Substitutions in a nanobody directed at the fimbrial chaperone EcpB

The target was EcpB, a probable fimbrial chaperone from Escherichia coli. The site considered here spans several β-strands and their neighboring loops, and includes hydrophobic, polar and charged side chains.

Target sequence: LDVGDISSFMNSDSSTLSKTIKNSTDSGRLINIRLERLSSPLDDGQVISMDKPDELLLTPASLLLPAQASEVIRFFYKGPADEKERYYRIVWFDQALSDAQRDNANRSAVATASARIGTILVVAPRQANYHFQYANGSLTNTGNATLRILAYGPCLKAANGKECKENYYLMPGKSRRFTRVDTADNKGRVALWQGDKFIPVK

Starting nanobody (VHH) sequence: QVQLQESGGGLVQAGGSLRLSCTTSGFTFSPKYMSWFRQAPGEEREFVGRISLSDGATRYADSVKGRFTISRDNAKNTFYLQMNSLKTEDTAVYYCAAVASEFLSQYWGQGTQVTVSS

In silico complex, binder last:
């Protein structure tokens, strides 16, 4: 199962997001989709309760996907309109149809290996407050919404004028330095995205 | 197609040892970590430990530190969880996961049951 981008963003001015998925195999697949609210999208994140019922909805949550077929999964945010950024794991359960017919082949619970896929969905605050500081090669997110930060230009460790590019997510309250691009060089550039708005920094 | 398969679970007495295996295939990217998680019935999924694929550094949850060891076989796409000095509270389904990027997008298998009897 191809689930597209492994990190997805719902902007503060949108209550919906669409993801296209594809069965790249030669057999039909049964797909089940679940949502988990996370305290953080990082490795120390824990599953937590949603603030209210139906905070984040999806459709369809269960489908049969024929060989080589694609389908659109739609997500709807109906949670509080506050200053809080929210993090979710989309859990994709992908099962071959032939597995439903092989219940007697293996006495242990599951007979056929299938990957479960957990992708990240970030829902920006409904009341976004974008702020940043850039000083001494360090970019700090002083707002309440995750920034996508990038640098491009001459490489720090490259000989002979090679160009480098690097991208990161910068969560609220975090700081980062670029390690591949020479951002002190006159040709070095630093920029970021506030939602879908491009902001040159240097 | 990305696939992960956990194996090596079973019934073991408290104080015993068990070695879990995770075989991987079909990656179109280089994972950042290989991780182990566990989930007991009615509980949330719990981080157990991880190994960095860039430098081999390991990290463990406090509840298993000193008892569990993660390793890999560089000649195979196989990762291991060695579990020593097992306790009844270690009873859970254990999942191997591949961690892709800055945010914890994960691929994981069906899990393998570990049951520790007193």
């Amino acid at each position: 199962l191809d689930v597209g981008d492994i990190s997805s963003f719902m902007n503060s001015d949108s209550s919906t997001l669409s993801k296209t998925i594809k069965n790249s195999t030669d057999s039909g697949r049964l797909i089940n989709i679940r949502l988990e609210r996370l305290s953080s999208p990082l490795d120390d994140g824990q599953v937590i309760s949603m603030d209210k019922p139906d905070e984040l909805l999806l459709t369809p949550a269960s489908l049969l996907l024929p060989a080589q077929a694609s389908e659109v999964i739609r997500f709807f945010y109906k949670g509080p309109a506050d200053e809080k950024e929210r993090y979710y794991r989309i859990v994709w359960f992908d099962q071959a149809l032939s597995d439903a017919q092989r219940d007697n082949a293996n006495r242990s619970a599951v007979a056929t290996a299938s990957a479960r896929i957990g992708t990240i969905l970030v829902v920006a605050p409904r009341q976004a407050n974008y702020h940043f500081q850039y000083a001494n090669g360090s970019l700090t997110n002083t707002g309440n919404a995750t920034l996508r930060i990038l640098a491009y230009g001459p490489c720090l460790k490259a000989a002979n004028g090679k160009e480098c590019k690097e991208n990161y997510y910068l969560m609220p309250g975090k700081s980062r330095r670029f390690t591949r691009v020479d951002t002190a060089d006159n040709k070095g550039r630093v920029a970021l995205w506030q939602g879908d708005k491009f902001i040159p920094v240097k | 197609q990305v696939q992960l398969q956990e194996s090596g679970g079973g019934l073991v007495q408290a104080g015993g040892s068990l070695r879990l295996s995770c075989t991987t295939s079909g990656f179109t990217f280089s994972p950042k970590y290989m991780s182990w998680f566990r989930q007991a019935p009615g509980e949330e999924r719990e981080f157990v430990g991880r190994i960095s694929l860039s430098d081999g550094a390991t990290r463990y949850a406090d509840s298993v530190k000193g008892r569990f060891t993660i390793s890999r076989d560089n000649a195979k796409n196989t990762f291991y969880l060695q579990m020593n000095s097992l306790k009844t509270e270690d009873t859970a389904v254990y999942y191997c996961a591949a961690v892709a990027s800055e945010f914890l997008s994960q691929y994981w298998g069906q899990g393998t049951q570990v049951t520790v009897s007193s």

All structures and binding effects described here were computed, and none was measured. Residues are numbered sequentially along each chain, without an antibody numbering scheme. Each variant was built on and compared with the parent, meaning the best design up to that point.

1. Following E102S+F103Y+L104Y, the binder's predicted affinity decreased relative to the starting design. These CDR3 substitutions removed a negative charge, added a hydroxyl to an aromatic ring and replaced a leucine with a larger aromatic residue. Neither the variant nor the starting design could be placed reliably on EcpB, so contacts could not explain the decline. The starting design remained the parent.

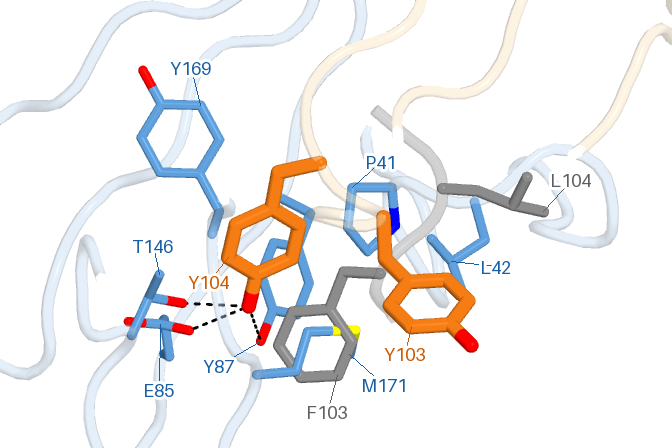
Binder substitutions F103Y and L104Y near target Pro41, Leu42, Tyr169 and Met171, with the parent overlaid on the variant's pose, old side chains in gray, new ones in orange and target residues in blue. These views use one predicted model apiece and draw its polar contacts as dashes; the text goes by what most predictions agree on, which may be fewer bonds.

2. S105V+Q106S pushed predicted binding downward. Further along CDR3, a small hydroxyl side chain became branched and hydrophobic, and the adjacent amide gave way to a shorter serine. The binder's position stayed uncertain, leaving the cause unresolved, and both substitutions were dropped.

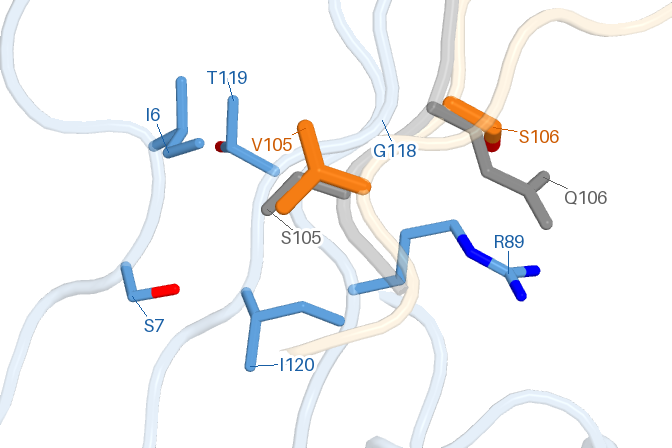
Binder substitutions S105V and Q106S, shown with target Ile6, Ser7, Gly118 and Ile120.

3. After E102L+Q106Y, the binder was expected to bind more loosely. Both substitutions made CDR3 more hydrophobic, which generally helps only when the added surface has somewhere complementary to sit. No dependable binding geometry emerged to show whether it did, and the parent was kept.

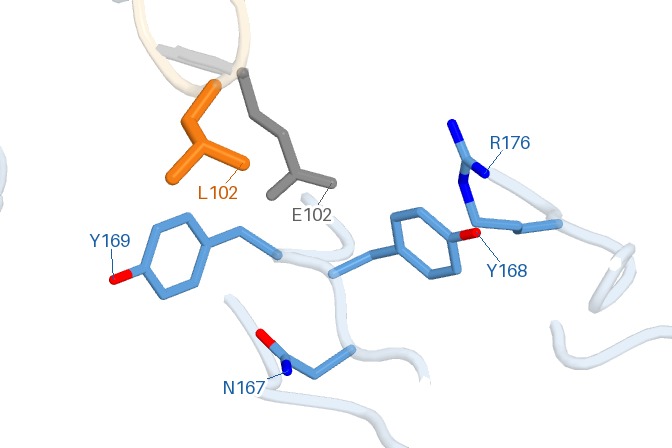
Binder substitution E102L, shown with target Asn167, Tyr168, Tyr169 and Arg176.

4. The L104A+S105M+Q106N change did not appreciably alter predicted affinity. It shortened the binder's side chains at 104 and 106 and put a long, flexible methionine between them. With the complex still poorly defined, the tie said little about what these positions needed, and the variant was not carried forward.

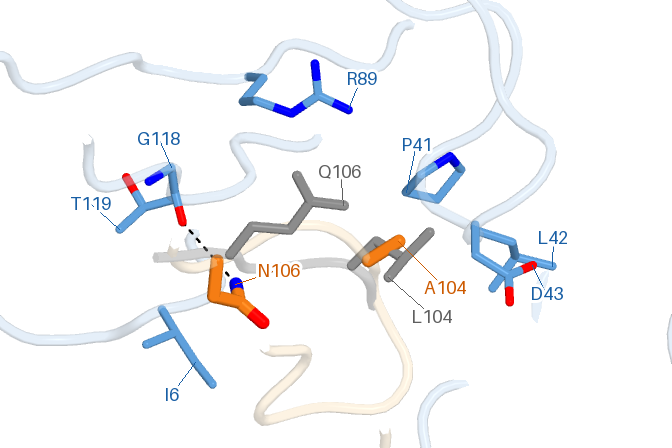
Binder substitutions L104A and Q106N, shown with target Pro41, Asp43, Arg89 and Gly118.

5. A100F+L104G, when placed in the parent, shifted predicted binding favorably by a large margin. The binder now took up a well-defined position, with its Gly104 forming a backbone-to-backbone hydrogen bond to target Pro41. Binder Phe100 had no consistent contact with EcpB. Its ring may have shaped CDR3 from within, or glycine's flexibility may have let the loop settle, but neither substitution was tested alone. This variant became the parent.

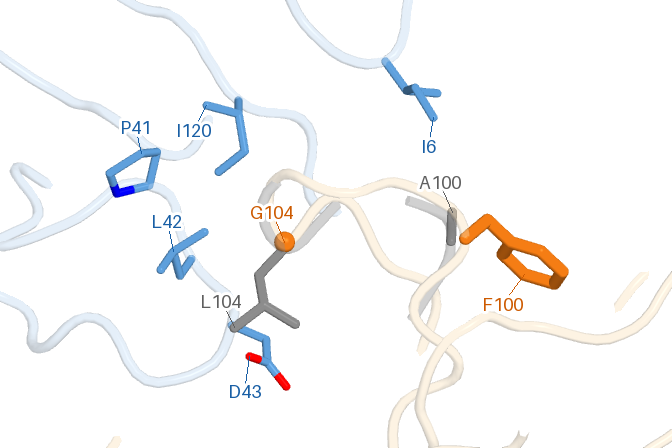
Binder substitutions A100F and L104G, shown with target Ile6, Pro41, Leu42 and Ile120.

6. Computed affinity following R50Y+S105H+Y107E decreased sharply. In the parent, Arg50 of CDR2 packed against target Asp43 and formed a salt bridge with it. Binder Ser105 lay against target Ile6 and hydrogen-bonded to the backbone of Ile6 and Ile120, while binder Tyr107 rested on target Ala115 and Ile117. The variant had no reliable placement and was discarded. Losing the charge pair, crowding the serine's position or putting a carboxylate on a nonpolar patch could each have contributed.

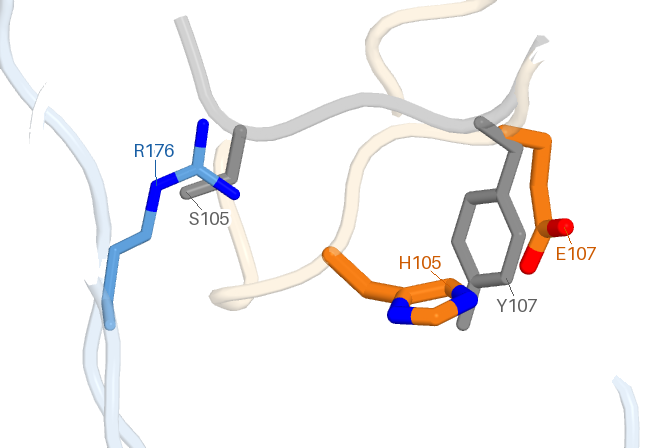
Binder substitutions S105H and Y107E, shown with target Arg176 and the parent overlaid on the variant's pose.

7. R50K+G104L+Q106G pushed predicted binding upward. Binder Lys50 kept the salt bridge to target Asp43, though without arginine's packing, and binder Arg59 gained a salt bridge to the same residue. Binder positions 104 and 106 retained their hydrogen bonds to target Pro41 and Gly118, respectively. These bonds joined backbone to backbone, which is how they could survive a change of side chain. The binder's framework lost packing between Glu44 and target Val47, Arg45 and target Arg89, and Phe47 and target Asp44. Better charge pairing may have outweighed those losses, although no single substitution could be credited. The variant became the parent, with leucine back at 104.

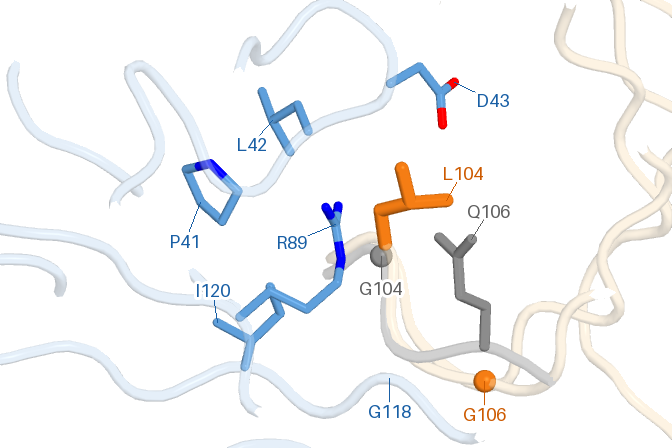
Binder substitutions G104L and Q106G, shown with target Pro41, Asp43, Arg89 and Gly118.

8. After E102S+Y107D, the binder was predicted to bind far more loosely. The parent's Glu102 had formed a salt bridge with target Arg176, hydrogen-bonded to the backbone of target Tyr169 and packed against Tyr168 and Tyr169. Serine lacks both the charge and the reach of glutamate, and aspartate was probably a poor replacement for tyrosine beside target Ala115 and Ile117. The modelled complex became uncertain, and the parent stood.

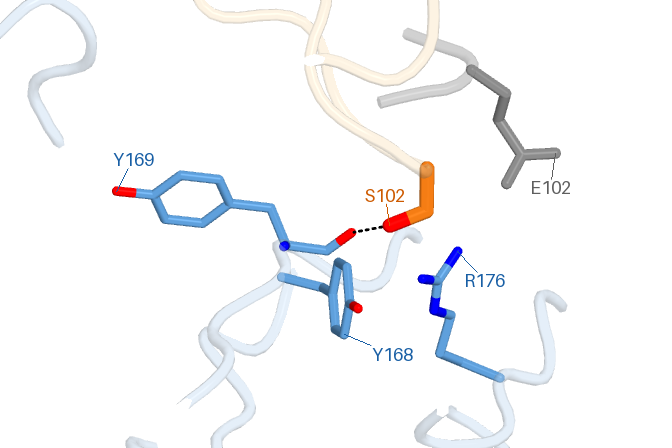
Binder substitution E102S, shown with target Tyr168, Tyr169 and Arg176 and the parent overlaid on the variant's pose.

9. Within CDR3, the F103E change greatly decreased computed affinity. Binder Phe103 had nestled among target Pro41, Leu42, Ile120, Tyr169 and Met171, whereas the glutamate variant could not be positioned with confidence. As a single substitution, this tied the loss directly to position 103. The likely reason was that a hydrophobic pocket offers little to compensate a carboxylate for giving up its surrounding water. Phenylalanine was retained.

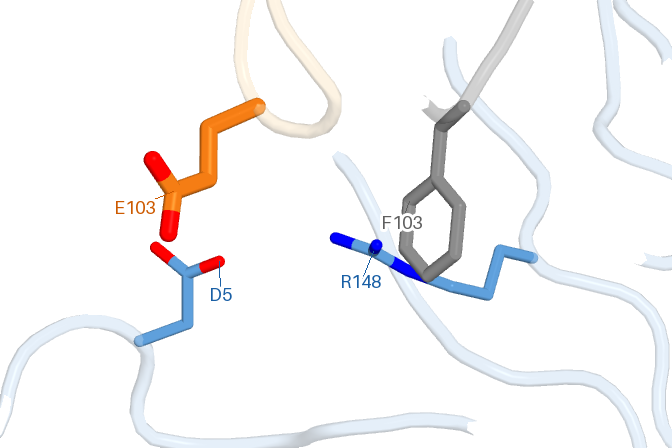
Binder substitution F103E, shown with target Asp5 and Arg148 and the parent overlaid on the variant's pose.

10. S101D, when placed in the parent, favorably shifted predicted binding. Ser101 of CDR3 had only grazed target Ile6, Ser7 and Tyr169. Aspartate packed against Ile6 and Tyr169 and hydrogen-bonded to Ser7 and Tyr169, suggesting that its longer side chain reached polar partners that serine could not. Nearby, binder Phe103 gained contact with target Phe9 and Val122, and binder Ser105 gained a hydrogen bond to target Ser7, as though the loop had seated more closely. This variant became the parent.

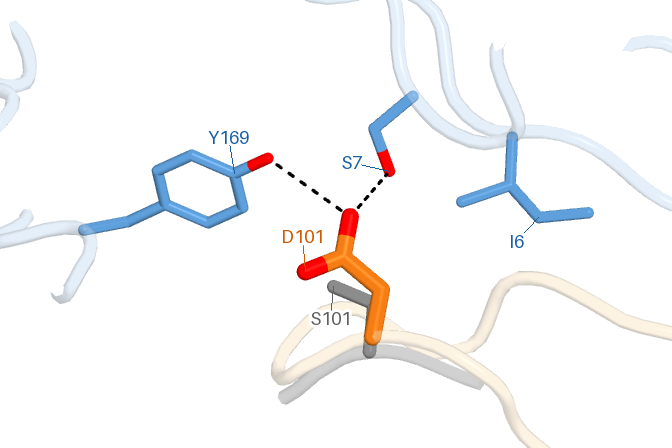
Binder substitution S101D, shown with target Ile6, Ser7 and Tyr169.

11. Following R59K+S105I+Y107M, predicted affinity fell far below the parent's, and the binding geometry was no longer well defined. Lysine preserved the charge with which binder Arg59 had paired with target Asp43. Isoleucine, however, removed the hydroxyl of binder Ser105, which had bonded to target Ile6, Ser7 and Ile120, and methionine replaced the ring lying on target Ala115 and Ile117. The lost hydroxyl was a plausible cause, but the effects could not be separated. None of the substitutions was kept.

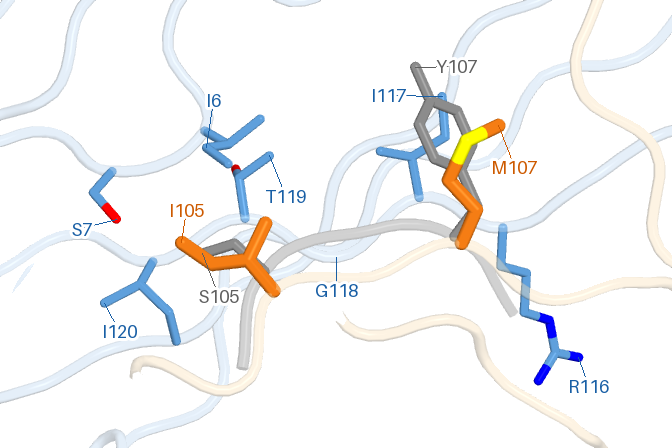
Binder substitutions S105I and Y107M, shown with target Ile6, Ser7, Ile117 and Ile120.

12. E102S+L104Y+S105D pushed computed binding steeply downward, leaving no trustworthy model of the complex. The binder gave up the glutamate that paired with target Arg176 and took on a bulkier residue beside target Pro41. Aspartate at 105 also could not ordinarily donate a side-chain hydrogen bond as serine does, which may have mattered so close to the target's backbone. The parent was unchanged.

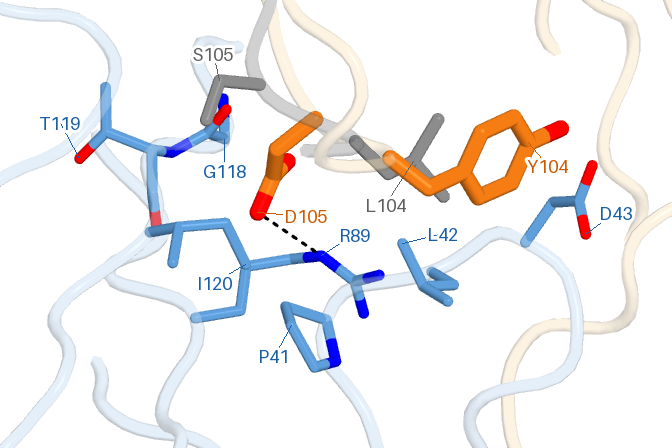
Binder substitutions L104Y and S105D, shown with target Pro41, Asp43, Gly118 and Ile120.

13. After F103Y, the binder was expected to bind about as before. Tyrosine kept the ring's contacts with target Phe9, Pro41, Leu42, Ile120, Val122, Tyr169 and Met171, and added packing and a hydrogen bond with target Thr146. In the binder's framework, Gln1 gained a hydrogen bond to target Arg29 and Gln110 touched target Arg116. These additions brought no clear benefit, perhaps because the bond to Thr146 only repaid the cost of burying a hydroxyl. The parent kept Phe103.

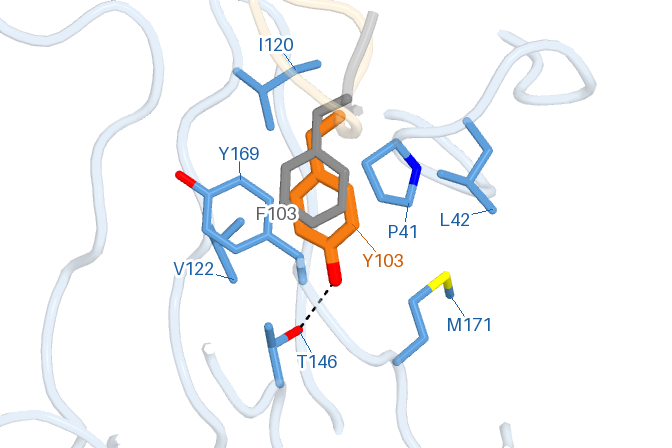
Binder substitution F103Y, shown with target Pro41, Leu42, Ile120, Thr146 and Tyr169.

14. The L104G+S105A change greatly decreased predicted affinity. Binder Ala105 still touched target Ile6 but lost serine's hydrogen bonds to Ile6, Ser7 and Ile120, and binder Gly104 merely brushed target Pro41. Binder Asp101 also lost its hold on target Tyr169, as did Phe103 on target Phe9. New contacts from binder Val2, Gln3 and Leu4 to target Ser114 evidently did not compensate. Because glycine at 104 had supported the Pro41 bond in variant 5, the missing hydroxyl was the likelier cause, though glycine may have behaved differently in this parent. The variant was dropped.

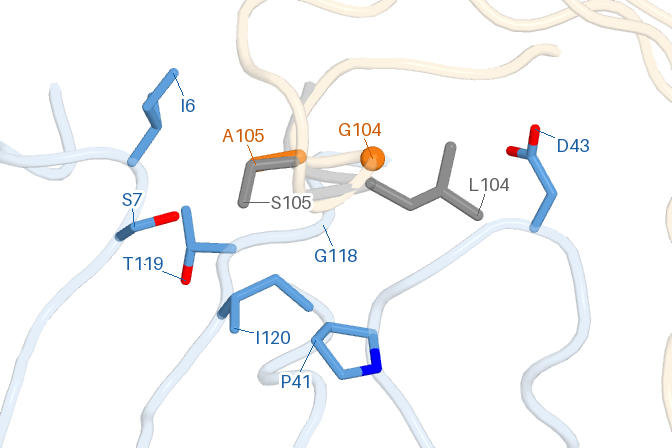
Binder substitutions L104G and S105A, shown with target Ile6, Ser7, Pro41 and Ile120.

The best design overall was variant 10, which differed from the start by R50K+A100F+S101D+Q106G. It was predicted to bind far better than the starting nanobody, through a confidently modelled interface.

Final sequence: QVQLQESGGGLVQAGGSLRLSCTTSGFTFSPKYMSWFRQAPGEEREFVGKISLSDGATRYADSVKGRFTISRDNAKNTFYLQMNSLKTEDTAVYYCAAVFDEFLSGYWGQGTQVTVSS

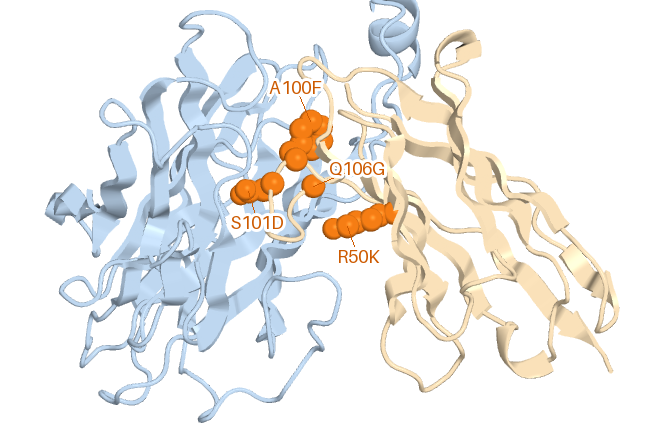
The final complex, with EcpB in pale blue, the binder in pale orange and the side chains that differ from the start as orange spheres.

Against EcpB, the predictions favored an interface carried mainly by CDR3, with an aromatic ring, phenylalanine or tyrosine, at binder position 103 in the pocket around target Leu42, Ile120 and Met171. They preferred aspartate to serine at 101, within reach of target Ser7 and Tyr169. On the less direct evidence of combined substitutions, they also favored binder Glu102 facing target Arg176, the small hydroxyl of Ser105 against the target's backbone, and Tyr107 over target Ala115 and Ile117.

Around this core, the favored design set Phe100 against target Ile6 and paired positive side chains at 50 and 59 with target Asp43. Binder Val2, Leu104, Gly106 and Trp108 bonded through their backbones to target Ala115, Pro41, Gly118 and Arg116, respectively, so residues there probably need above all to preserve the chain's shape. The predictions argued against a carboxylate in the aromatic pocket and, more tentatively, against removing the charge at 102, replacing the serine at 105 or putting an acidic residue at 107.